Biochemist: Which surface does this 68-residue minibinder cover on its target, a DUF2267 domain-containing protein from Cyanobacteriota?

The target sequence is: MKYDEFIKHVQTVAQMDSREDAQRATQATLETIRERIVGNEAKDLASQLPQQFSEYLRGREGEDGQPFSMEEFLQRVSAKEQVEPTVAANHVRAVFAVLQNAVTPGEFTDFKANFSDDYIDLFATGSNLGASAAS

The starting binder is: QPLTSKEKFDIALEVAEEFDPELAEKVKARFKGAKNLDWMKILIMFADKHGTEEGPKFYRAVEKRKAQ

In silico complex, binder last:
Amino acid sequence: MKYDEFIKHVQTVAQMDSREDAQRATQATLETIRERIVGNEAKDLASQLPQQFSEYLRGREGEDGQPFSMEEFLQRVSAKEQVEPTVAANHVRAVFAVLQNAVTPGEFTDFKANFSDDYIDLFATGSNLGASAAS
Amino acid sequence: QPLTSKEKFDIALEVAEEFDPELAEKVKARFKGAKNLDWMKILIMFADKHGTEEGPKFYRAVEKRKAQ
Repeated sequence: MKYDEFIKHVQTVAQMDSREDAQRATQATLETIRERIVGNEAKDLASQLPQQFSEYLRGREGEDGQPFSMEEFLQRVSAKEQVEPTVAANHVRAVFAVLQNAVTPGEFTDFKANFSDDYIDLFATGSNLGASAAS
Repeated sequence: QPLTSKEKFDIALEVAEEFDPELAEKVKARFKGAKNLDWMKILIMFADKHGTEEGPKFYRAVEKRKAQ
């Protein structure tokens, strides 16, 4: 998947008003992933993504990452994007959904395995968390 | 002094009871006996049900209550 295609998919999935907002959301999410997961695993993820995303994911090789909670993950994305955490959650779920289509199934399984069970809501489509998708 | 995860969760649940009692009951059922409480899950459940326009209003109401 090329850079422009990735950004357009994020914008579509998150129903964002502008491409610039989708670029900010993508950058903030990928930078927070870099902080959270093992640095060599972030490098592996980056190897299957557009080269422009390398600067958001690479540079932590050999580091273990910080094992912070979903709450902290969303607060970090919220701060980087300068949006409220409910908006950040919508953007993160969009980026994770596009990642699933951008990388091999094996790479996405490895990526998902970096996260503790509390992160399940970031991989959900919304139907498991409330009534809006159950209609 | 910083609020604990449980205190943040309980405050968010209180506000959810005021906004949408049906959602608040689903929150209580989902997290009954849970060891790790994360108020962000209440925010996500609310935003999923009520939409991205209403989610920020709920978030701000919780933040205001936390400051009291």

Structural biologist: A mostly helical patch, where target residues M70, L74, P85, V87 and A89 offer nonpolar surface among acidic E71, E84, D118 and D121 and basic R93. The binder's third helix makes most of the contacts. All structures and binding effects here come from computation, not experiment.

Biochemist: The first candidate is P56T, in binder helix 4, where proline grazes target E84, T86 and V87. Does it improve binding, or is it a liability?

Structural biologist: It improves predicted binding and becomes the parent, the best design so far, on which further replacements are made. T56 rests against target E84, while binder T52 reaches target T86 and V87, and the binder's G55 backbone hydrogen-bonds to T86. A few contacts elsewhere go, but removing proline may let helix 4 settle better.

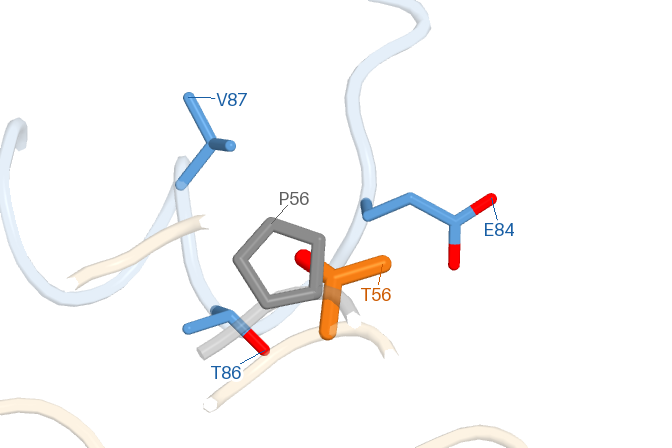
P56T beside target E84, T86 and V87, with the old side chain gray, the new one orange and target residues blue. These views use one predicted model apiece and draw its polar contacts as dashes; the text follows the consensus of the predictions, so the two can differ.

Biochemist: Binder K8 forms a salt bridge with target E71, I44 touches target M70, and T56 meets target E84. Do K8N, I44H and T56Q together raise, lower or preserve binding?

Structural biologist: They lower predicted binding sharply, leaving no reliable placement. Losing a charge pair while making a nonpolar contact more polar could explain it, but no single replacement can be blamed.

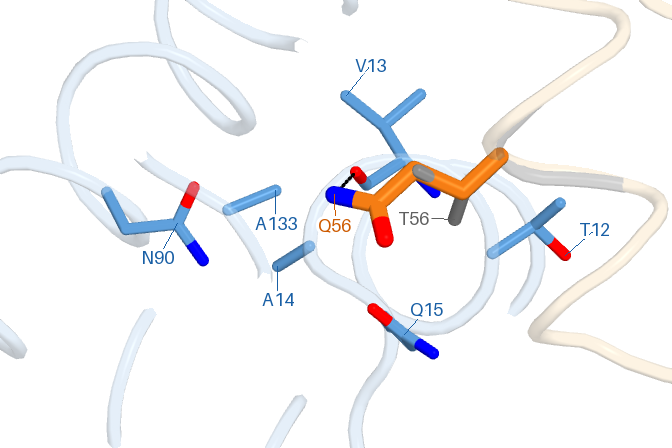
T56Q, with the old binder overlaid on the new pose, near target T12, V13, A14 and Q15.

Biochemist: Binder W39 hydrogen-bonds to target E71, while L43 and T56 touch target T86 and E84. Is the W39H, L43H, T56R candidate stronger or weaker than the parent?

Structural biologist: Much weaker, as modelled. R56 gains a salt bridge with target E84, but H39 loses the hydrogen bond and H43 only skims target T86. Binder T52 and G55 also lose their contacts, and the new charge pair apparently cannot compensate.

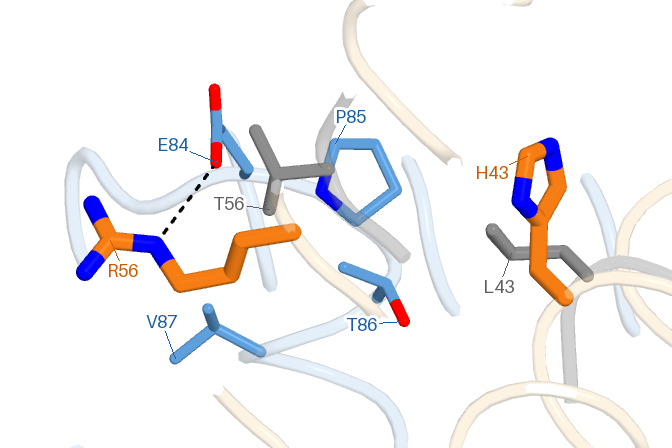
T56R and L43H near target E84, P85, T86 and V87.

Biochemist: How does L43F with I44W and G55H compare with the parent? Binder L43 and the G55 backbone contact target T86, and I44 lies against target M70.

Structural biologist: It probably underperforms by a wide margin, and no clear binding arrangement emerges. Three larger side chains may simply overcrowd this face.

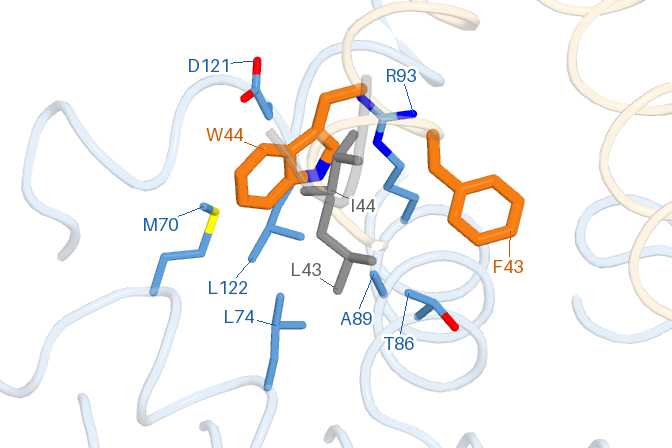
I44W and L43F near target M70, L74, T86 and A89.

Biochemist: Binder loop residue D38 touches target E71 and hydrogen-bonds to its backbone, despite the nearby negative charges of target E71 and D118. Is binding up, down or flat after D38N?

Structural biologist: Far down, in the prediction. N38 loses the hydrogen bond and only brushes the target. A carboxylate is a strong acceptor for a backbone NH, which may outweigh the repulsion.

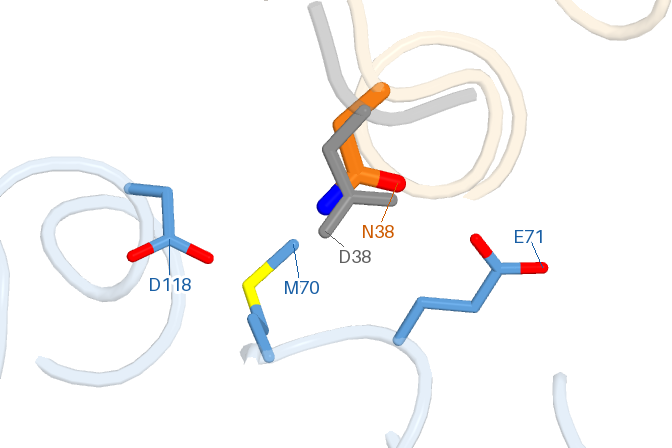
D38N beside target M70, E71 and D118.

Biochemist: Binder W39, I44 and D48 engage target E71, M70 and R93, respectively. Does combining W39E, I44Y and D48K help binding, or is it a liability?

Structural biologist: It's a severe predicted liability, with no dependable docking. Plausibly, E39 and K48 would each face a like charge, with tyrosine adding bulk between them.

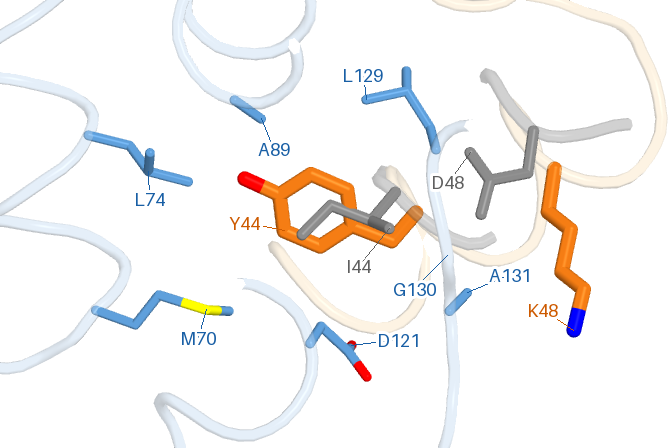
I44Y and D48K with target M70, L74, A89 and D121.

Biochemist: Take D48K alone, at the helix 3 salt bridge to target R93. Does it raise, lower or preserve binding?

Structural biologist: It greatly lowers computed binding. K48 still lies against target R93, but attraction has presumably turned into repulsion.

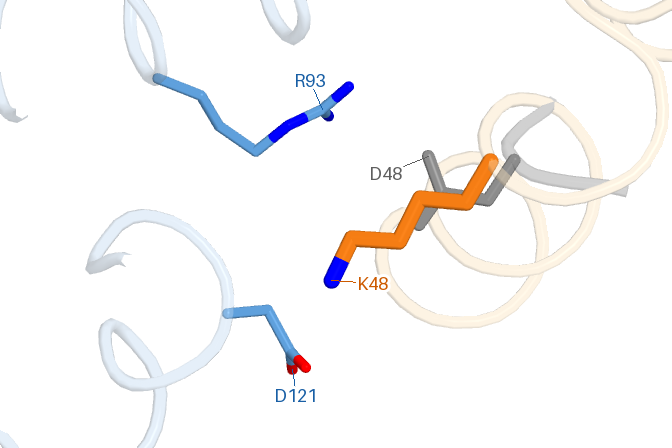
D48K near target R93 and D121.

Biochemist: Is D38G, removing the side chain that bonds to the backbone of target E71, stronger or weaker than the parent?

Structural biologist: It's predicted to be far weaker. G38 hardly reaches E71, and binder K8 and W39 lose their polar links to it, despite some new packing elsewhere. With D38N, this suggests that aspartate anchors the loop.

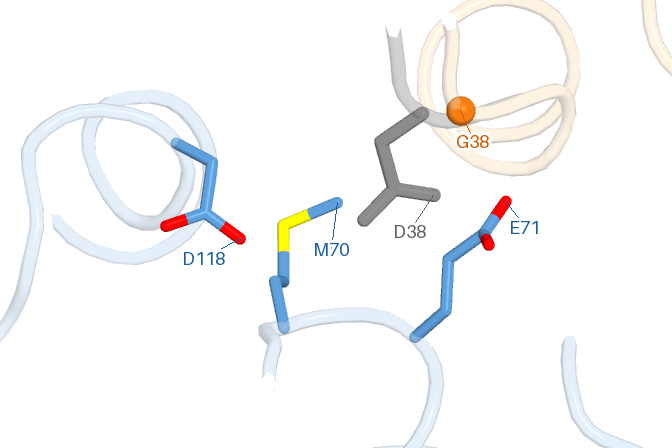
D38G beside target M70, E71 and D118.

Biochemist: Binder Y59, in helix 4, leans on target P85. How does Y59F compare with the parent?

Structural biologist: It probably underperforms. F59 keeps that packing, so the hydroxyl seems useful, though these contacts don't show why.

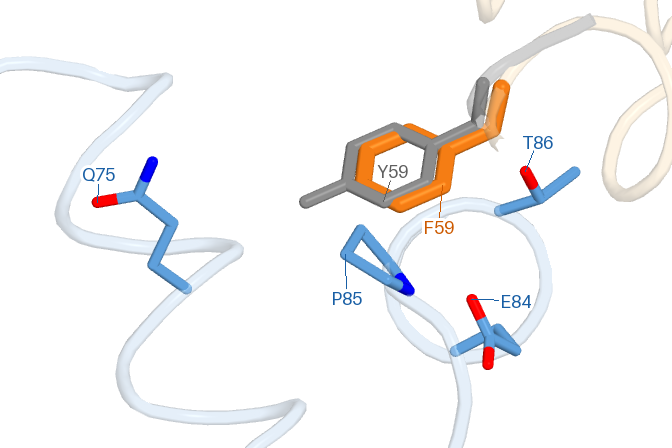
Y59F near target Q75, E84, P85 and T86.

Biochemist: Binder M40, in helix 3, nestles against target E71 and L74. Up, down or flat after M40Q?

Structural biologist: Predicted binding goes steeply down, and the binder's position becomes uncertain. Glutamine has a similar length, but its amide is probably costly to bury beside a leucine.

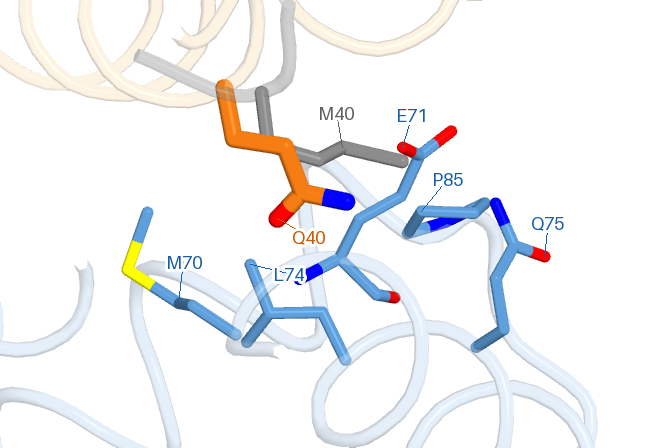
M40Q among target M70, E71, L74, Q75 and P85.

Biochemist: Binder K8 reaches from helix 1 to pair with target E71. Does K8A improve binding, or is it a liability?

Structural biologist: It's a large liability in the model. A8 makes no lasting target contact, suggesting that this salt bridge matters even though it comes from outside the main binding helix.

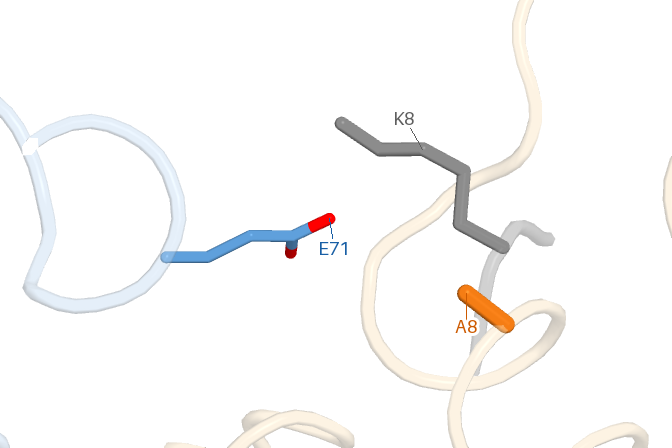
K8A opposite target E71.

Biochemist: Binder R30, in helix 2, and R60, in helix 4, form salt bridges with target D121 and E84, while M40 touches target E71 and L74. Do R30K, M40F and R60H raise, lower or preserve binding?

Structural biologist: They raise predicted binding, and all three enter the parent. F40 spans target E71, L74, Q75 and P85, H60 touches and hydrogen-bonds to target E84, and K30 only grazes target D121. Binder D38 adds a hydrogen bond to the target's M70 backbone, and T56 takes over from G55 in bonding to target T86. Broader aromatic packing may help, but the credit can't be divided here.

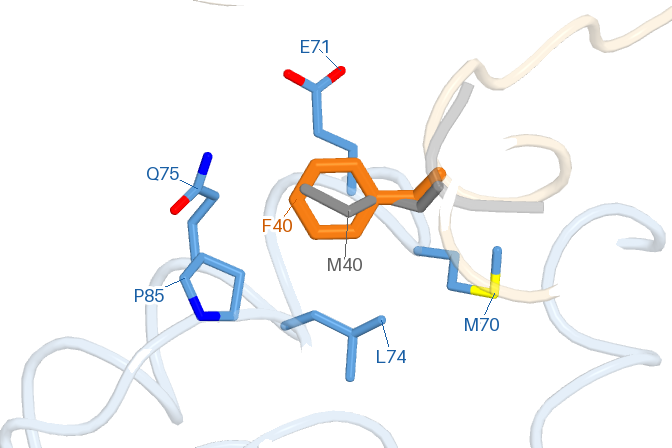
M40F among target M70, E71, L74, Q75 and P85.

Biochemist: H60R restores arginine where histidine touches and hydrogen-bonds to target E84. Stronger or weaker than the new parent?

Structural biologist: Weaker, by prediction, so H60 stays. The salt bridge returns, but binder D38 loses its bond to the target's M70 backbone. Histidine's fit seems worth more here than a full charge.

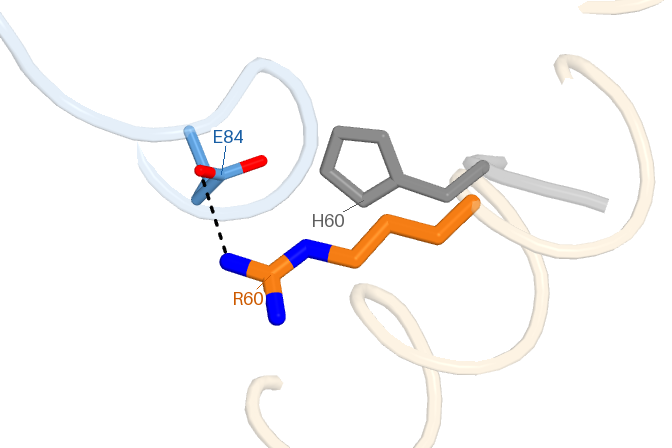
H60R beside target E84.

Biochemist: Binder I44 sits against target M70. How does I44W alone compare with the parent?

Structural biologist: It probably falls far short, with no trustworthy bound structure. The indole is likely too large for the space that isoleucine occupies.

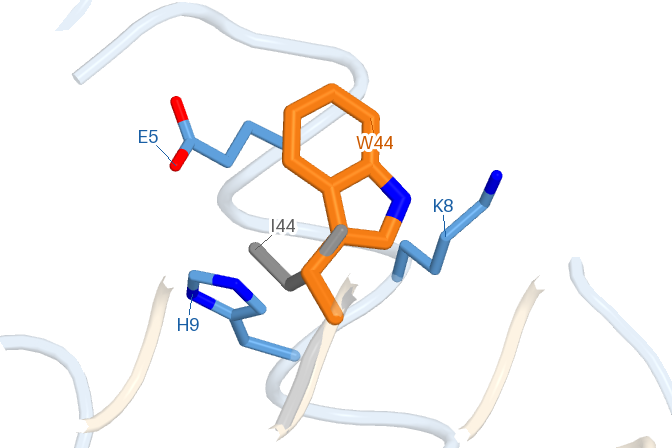
I44W, with the old binder overlaid on the new pose, near target E5, K8 and H9.

Biochemist: Binder K41, in helix 3, touches target D118, hydrogen-bonds to its backbone and pairs with target D121. Up, down or flat after K41A?

Structural biologist: Up, as computed, so A41 joins the parent. Alanine makes little contact itself, but binder K30 now forms a salt bridge with target D121, and binder I44 reaches that residue too. Removing one lysine may give its neighbours room to take over.

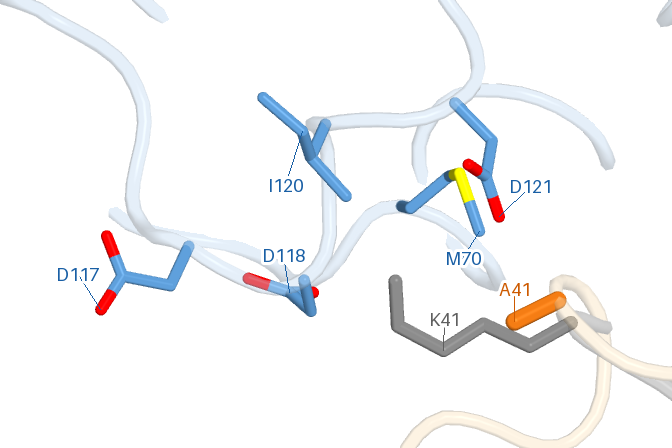
K41A near target M70, D117, D118 and D121.

Biochemist: In this parent, Y59 rests on target P85 and hydrogen-bonds to target Q75. Is Y59W an improvement or a liability?

Structural biologist: A major predicted liability. W59 keeps the proline contact but loses the hydrogen bond. Binder F40 also parts from target Q75, and binder T56 and H60 lose their hydrogen bonds, so the larger ring may disturb its surroundings.

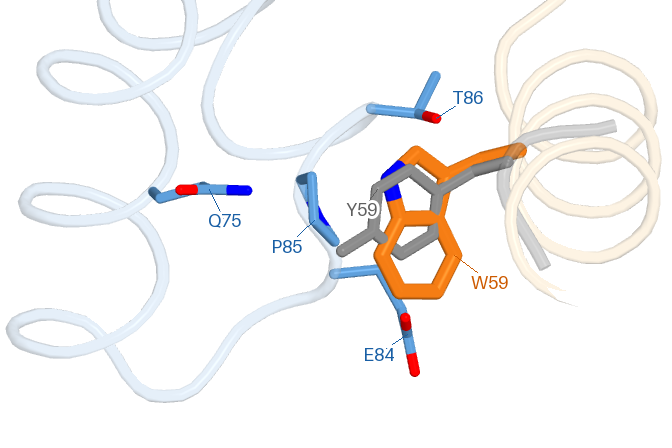
Y59W near target Q75, E84, P85 and T86.

Biochemist: Binder W39 bonds to target E71, F40 covers the patch around target L74, and D48 pairs with target R93. Do W39Y, F40I and D48S raise, lower or preserve binding?

Structural biologist: They lower expected binding drastically, and no convincing complex forms. Reduced packing and a missing salt bridge could both contribute.

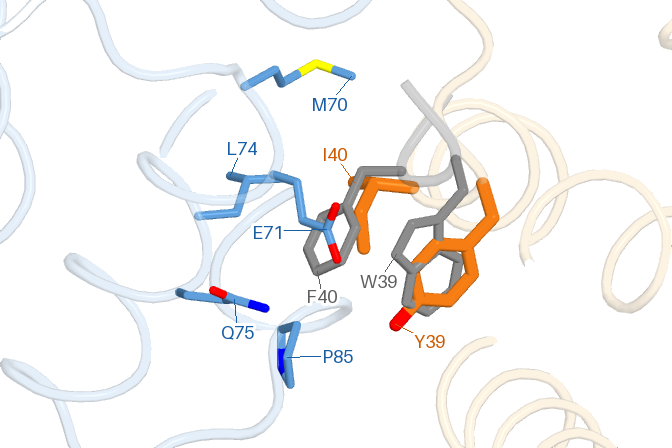
F40I and W39Y near target M70, E71, L74, Q75 and P85.

Biochemist: Binder D38 bonds to the backbone of target M70 and E71, I44 touches target M70 and D121, and D48 pairs with target R93. Is the D38I, I44L, D48S candidate stronger or weaker?

Structural biologist: Much weaker, in the prediction. I38 touches target M70 and D118, L44 adds target L122, and S48 bonds to the backbone of target L129. These gains probably cannot repay the lost aspartate interactions, though leucine's own effect is unresolved.

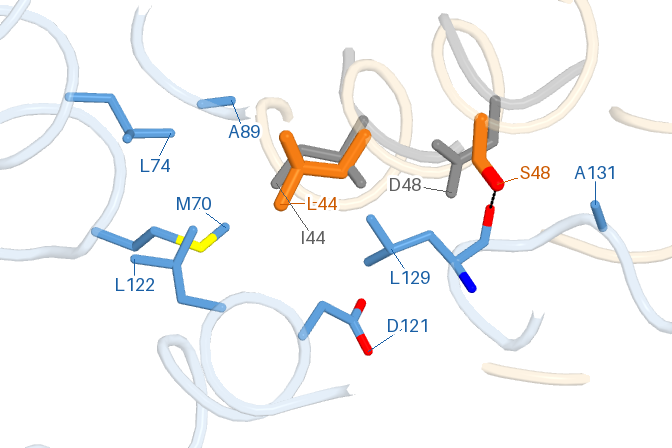
I44L and D48S near target M70, D121, L122 and L129.

Biochemist: Which candidate ranks highest overall?

Structural biologist: The one carrying R30K, M40F, K41A, P56T and R60H. It is predicted to bind far better than the start, with a confidently modelled interface.

Its sequence is: QPLTSKEKFDIALEVAEEFDPELAEKVKAKFKGAKNLDWFAILIMFADKHGTEEGTKFYHAVEKRKAQ

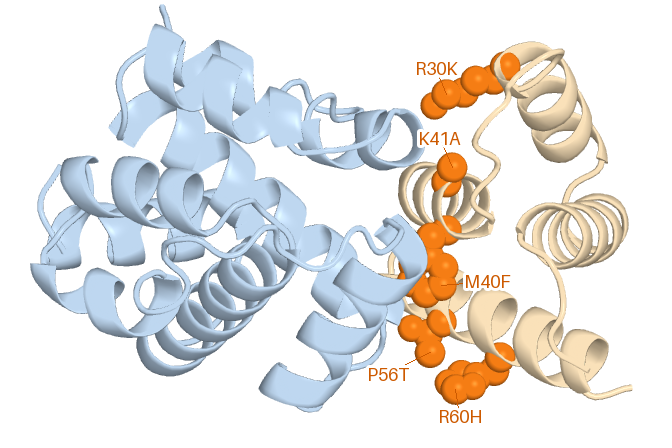
The final complex, with the target pale blue, the binder pale orange and side chains that differ from the start as orange spheres.

Biochemist: What does this target want from a binder?

Structural biologist: The predictions favor a nonpolar centre, with binder F40 over target L74 and P85 and a moderately sized side chain, I44, against target M70. Around it they favor specific polar partners: binder D38 for the backbone of target M70 and E71, K8 and W39 for target E71, and D48 for target R93. A small residue at binder position 41 is preferred when K30 can pair with target D121. Along helix 4, they favor T56, Y59 and H60, which combine packing with hydrogen bonds to target T86, Q75 and E84, respectively.

On the binder, they argue against glutamine at 40, tryptophan at 44, positive charge at 48, and giving up K8, D38 or the Y59 hydroxyl. An extra salt bridge is not automatically favored, since its value seems to depend on how the neighbouring contacts respond.